User: The target is the transcriptional activator FtrA from Pseudomonadota.

Target sequence: MNWASSHLQEALTVEQLADKALMSRRSFTRRFQQVTGTTFTQWLLNQRLSVAQRFLEKTDQPVERIAQESGFGSALSMRRHFQQQFKTSPSLYRREFKTLGE

Starting minibinder: SIPFYKALVEVALDAFARGDKNNPAFQRVLHDPEGVAALREVARTETSPRNKRLYEEILRFADEEKRRRGQ

All structures and outcomes here are computed predictions, untested by experiment.

What do the binder mutations P3I and R28I do?

Expert: Together they are predicted to be damaging. In the starting binder, P3 in helix 1 rests on target A21 and L22, and R28 in helix 2 on target V35. The variant cannot be placed reliably, so its contacts offer no explanation. The starting design remains the reference.

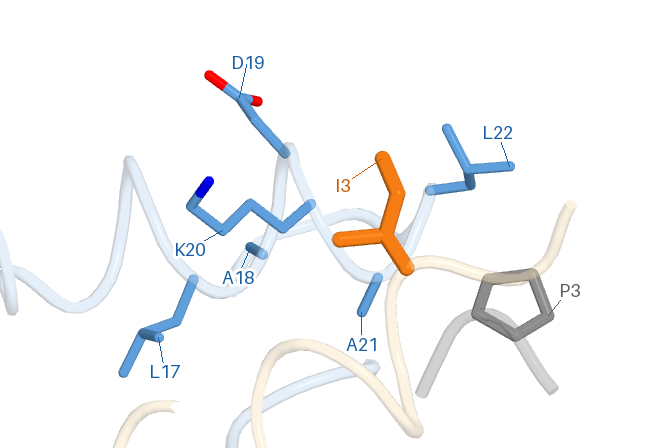
P3I overlaid on the earlier pose near target A21 and L22, with the old side chain gray, the new one orange and target residues blue. Here and below, any dashes link polar atoms that lie close in one sampled model; only those that persist from model to model count as bonds in the text.

User: What about N23D, in a binder loop?

Expert: This mutation is predicted to be strongly advantageous and becomes the reference. Like asparagine, aspartate lies against target W43 and hydrogen-bonds to W43 and Q47. Its charged group may accept those bonds better. Binder A7 also gains contact with target L17, and binder R18 a hydrogen bond to target S50.

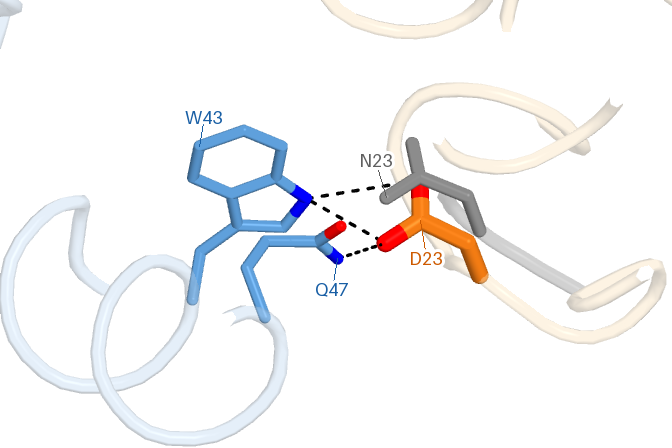
N23D beside target W43 and Q47.

User: How do Y5R and R18A fare in helix 1?

Expert: The pair is predicted to be damaging. Binder Y5 only grazes target V35, while arginine there sits near target R31 and may repel it. R18A trades hydrogen bonds to target Q47 and S50, and packing against V51 and R54, for a backbone bond to R54. Binder D23 also loses its bond to target Q47.

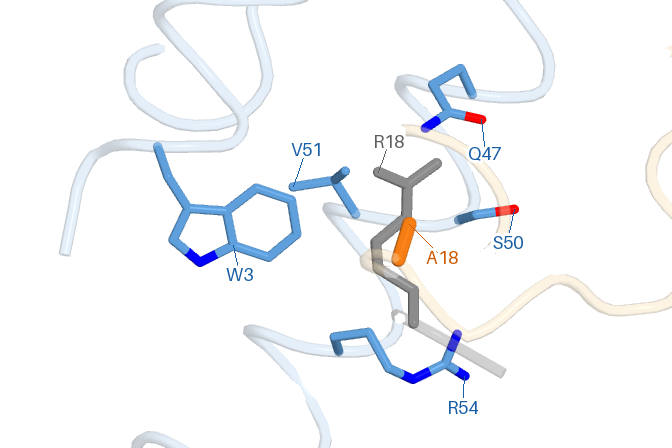
R18A with target Q47, S50, V51 and R54.

User: And A15H with P24L?

Expert: The prediction is that this step is damaging. Histidine makes fuller contact with target Q47 than alanine does, but leucine only skims target V35 and T36, whereas proline nestles against T36, T38 and W43. Binder D23 loses its hydrogen bonds to the target, suggesting that the rigid proline helps position it.

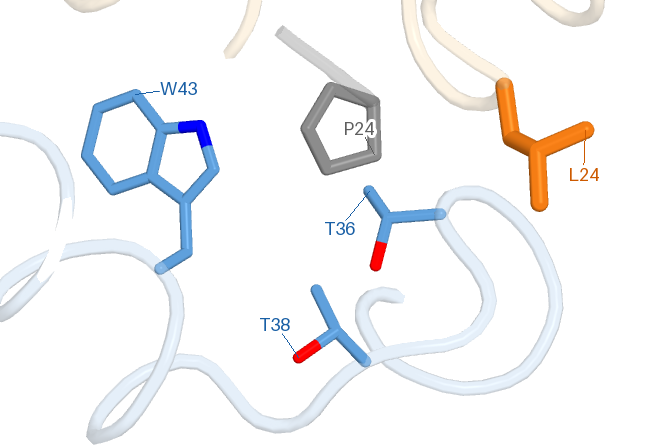
P24L near target T36, T38 and W43.

User: What happens with K6D and D20Q?

Expert: They are predicted to be advantageous, and both enter the reference. Neither original residue touches the target consistently. Now the binder's loop residue Q20 hydrogen-bonds to target Q47 and S50, while binder R18 gives up its bond to S50 and binder D6 brushes target K20. Glutamine's longer reach may explain the gain, though its effect is not isolated.

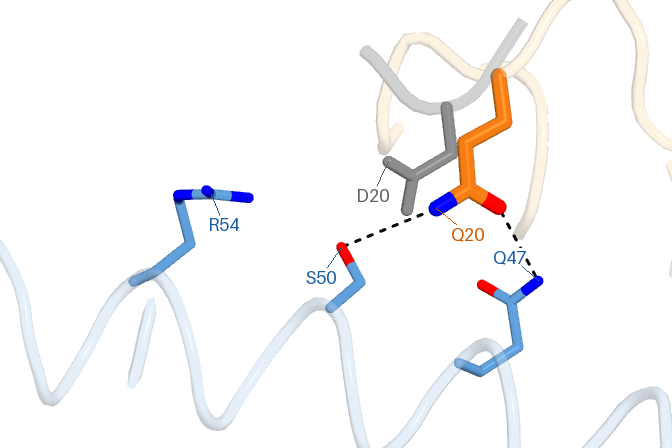
D20Q with target Q47, S50 and R54.

User: What follows from S1Q and V11Y?

Expert: This combination is predicted to be severely damaging. Binder S1 has no lasting target contact, whereas V11 fits against target L17, F32 and W43. No dependable arrangement emerges for the variant, but tyrosine is plausibly too large for that hydrophobic site.

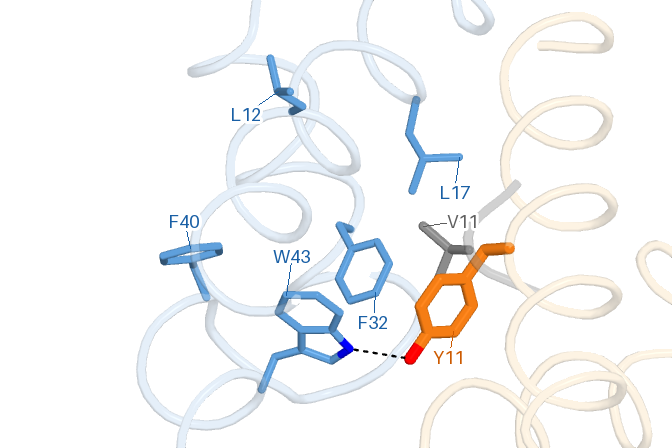
V11Y among target L17, F32 and W43.

User: How does P3A do alone?

Expert: It is predicted to be damaging. Alanine touches target A21 and L22 just as proline does, so the contacts do not explain the result. Proline's ring may help shape the beginning of helix 1.

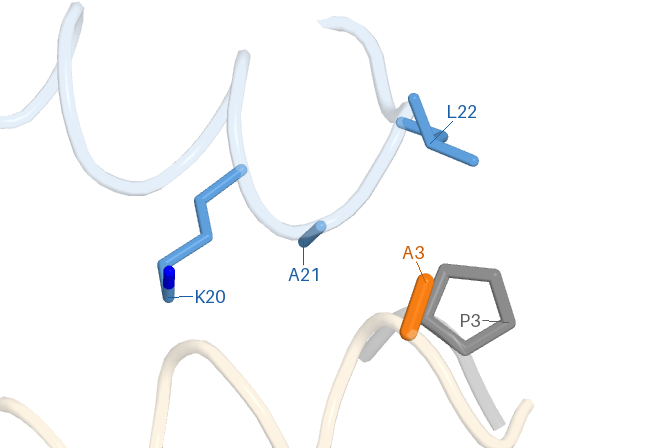
P3A beside target K20, A21 and L22.

User: What about F4W with R18V?

Expert: A damaging effect is predicted. Tryptophan keeps phenylalanine's target partners, M23, F28, R31, F32 and V35, but binder A7 loses target L17 and binder L8 loses target F32. The larger ring may push the helix outward. Valine settles against target S50 and V51, where arginine's contact is faint, and the two effects cannot be separated.

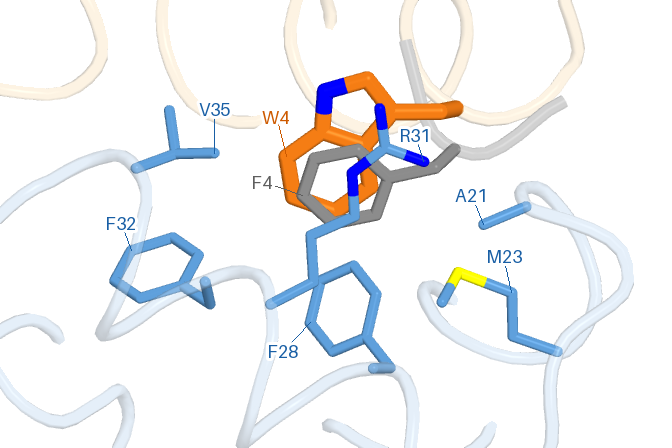
F4W among target M23, F28, R31, F32 and V35.

User: And D14V together with R28A?

Expert: This step is predicted to be advantageous, giving a new reference. Valine retains aspartate's contact with target L12 and adds W43, while alanine retains arginine's contact with target V35 and adds T36. Removing charge beside these largely nonpolar surfaces probably helps, although either mutation could be responsible.

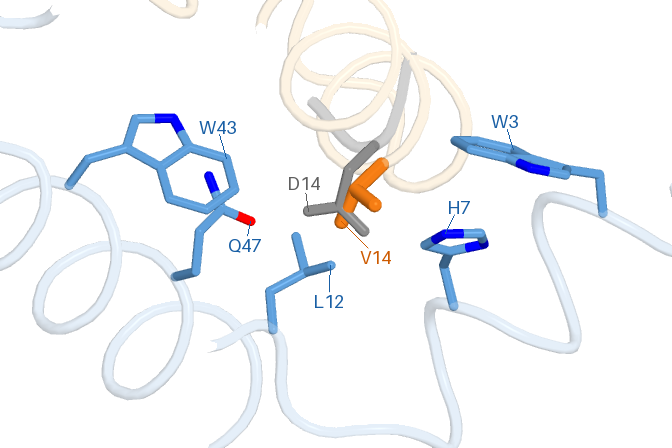
D14V near target L12 and W43.

User: What do F4I and V14Y do?

Expert: They are predicted to be damaging. Tyrosine adds target Q47 to valine's partners, but isoleucine misses target F32, which phenylalanine reaches. Binder P3 also leaves target A21 and L22. A branched side chain may fill the site less well than a flat ring.

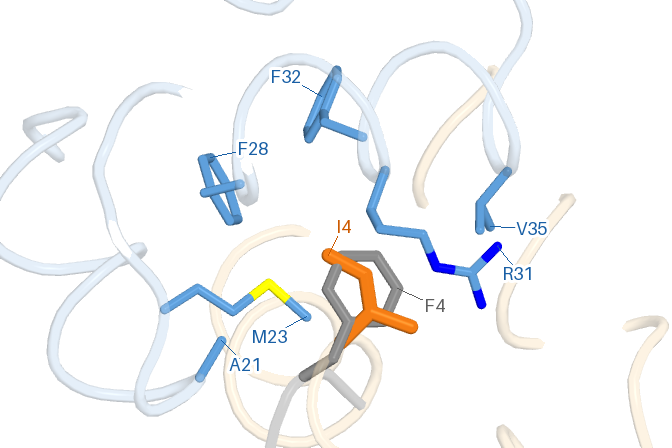
F4I with target M23, F28, F32 and V35.

User: How about P3L and A7D?

Expert: The pair is predicted to be highly damaging. Leucine preserves proline's contacts. Binder A7 sits against target L17, K20 and A21, while aspartate meets L17 and F28 and forms a salt bridge with K20. Burying its charge may cost more than that bridge returns. Binder E10 also loses packing against target K20, and binder V14 against target L12.

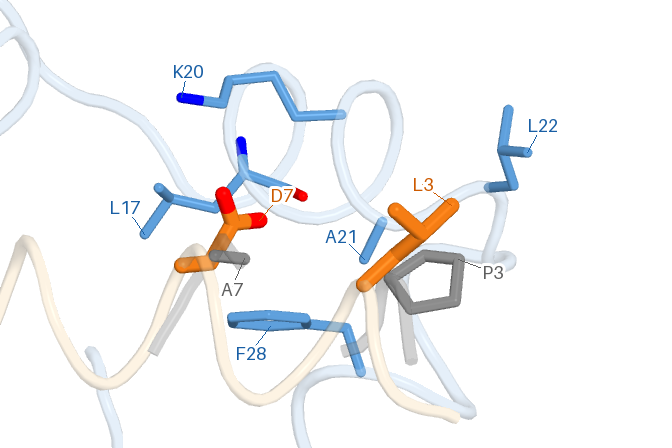
A7D and P3L with target L17, K20, A21, L22 and F28.

User: What comes of P3D with F4L?

Expert: These mutations are predicted to be damaging too. Aspartate only grazes target K20 and A21, giving up proline's seat on A21 and L22. Leucine keeps target F28, R31 and V35 but lacks phenylalanine's contacts with M23 and F32. Both changes appear to thin the hydrophobic packing.

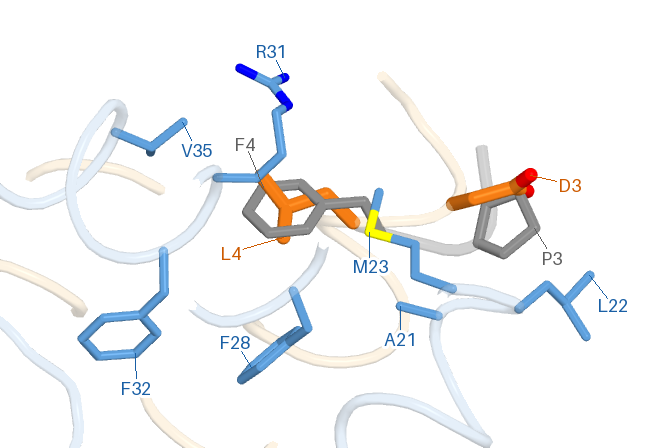
F4L and P3D near target A21, L22, M23 and F32.

User: And V11F with R50L?

Expert: The predicted effect is severely damaging. Phenylalanine retains target L17 and W43 but loses valine's contact with F32, and binder V14 separates from target L12 and W43, which suggests crowding. In helix 4, R50L removes a contact with target M1 and may also contribute.

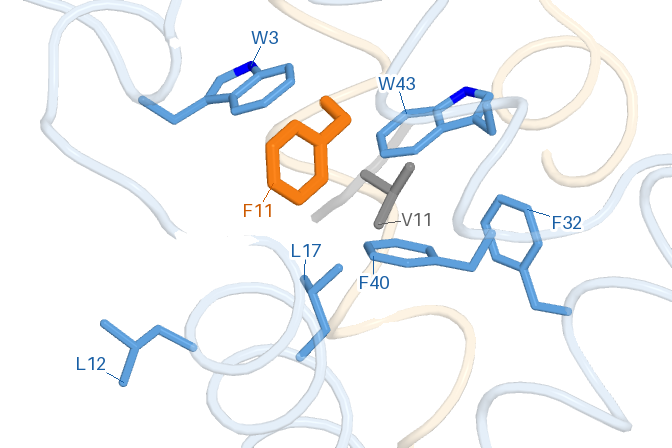
V11F among target L12, L17, F32 and W43.

User: What about D6K and I58M?

Expert: Together they are predicted to be advantageous and are carried into the reference. The restored lysine only brushes target K20, as aspartate does, and binder position 58 in helix 4 has no stable target contact either way. Elsewhere, binder Y5 gains contact with target V35, binder V14 meets target Q9, and binder R18 hydrogen-bonds to the backbone of target S5. The benefit may therefore be indirect.

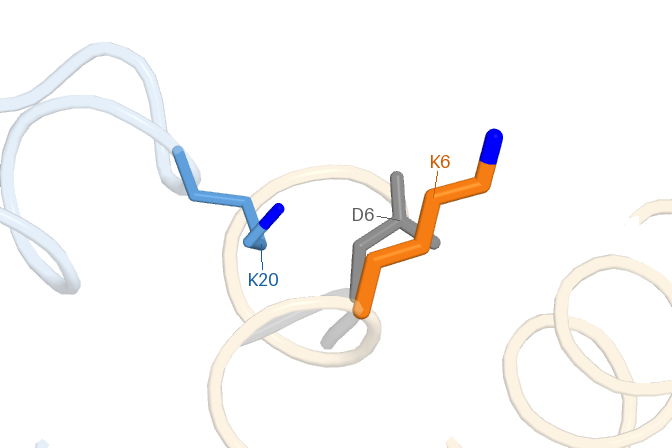
D6K beside target K20.

User: How does A7D fare by itself?

Expert: Alone, it is predicted to be damaging. Aspartate gains target F28 and a salt bridge to K20, but loses alanine's contact with A21. Binder P3, Y5 and E10 each lose some packing. This supports the inference that the site suits a small, uncharged residue.

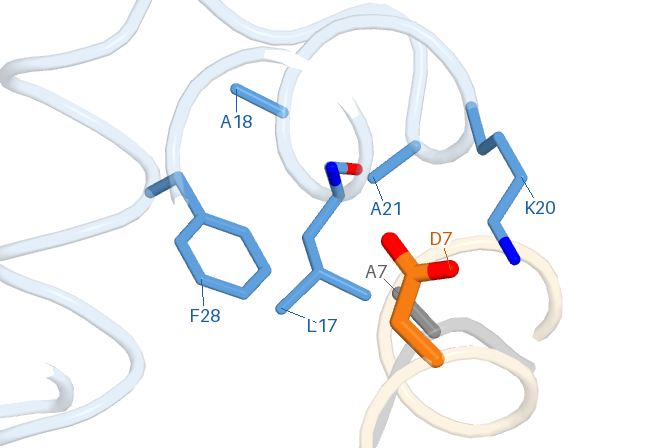
A7D with target L17, K20, A21 and F28.

User: What do Y5S and V11L do?

Expert: This step is predicted to be damaging. Serine gives up tyrosine's contact with target V35. Leucine adds target F40 to valine's partners, yet binder A7 comes away from target L17 and K20. Extra bulk may again disturb the helix, though the missing tyrosine could matter as much.

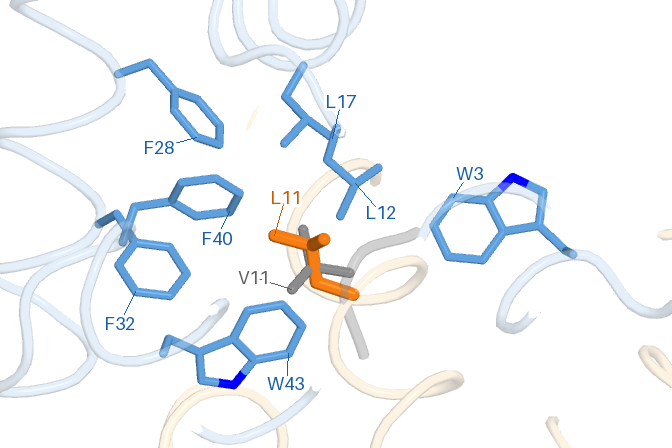
V11L among target L17, F32, F40 and W43.

User: Which design ranks highest overall, and what does this target want from a binder?

Expert: The best is the reference carrying D14V, D20Q, N23D, R28A and I58M, a set predicted to be strongly advantageous over the start, with a confidently modelled interface.

Its sequence: SIPFYKALVEVALVAFARGQKNDPAFQAVLHDPEGVAALREVARTETSPRNKRLYEEMLRFADEEKRRRGQ

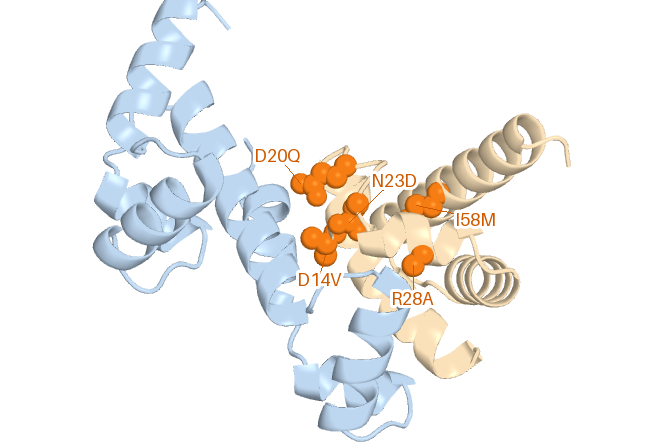
The final complex, with the target pale blue, the binder pale orange and side chains that differ from the start as orange spheres.

The predictions favor a closely fitted nonpolar face on binder helix 1: proline at 3 against target A21 and L22, phenylalanine at 4 against target M23, F28 and F32, alanine at 7 against target L17, and valine at 11 against target L17, F32 and W43. Binder Y5, L8 and V14 extend that face, and E10 forms a salt bridge with target K20.

Beside it, they favor hydrogen-bonding side chains, most clearly binder D23 at target W43, along with binder R18 and Q20 around target Q47. In helix 2, compact P24 and A28 cover target V35, T36 and T38.

They disfavor replacing binder P3 or putting aspartate at 7. On the less direct evidence of paired mutations, they also argue against enlarging binder V11, replacing F4 or P24, shortening R18, and placing a positive charge near target R31.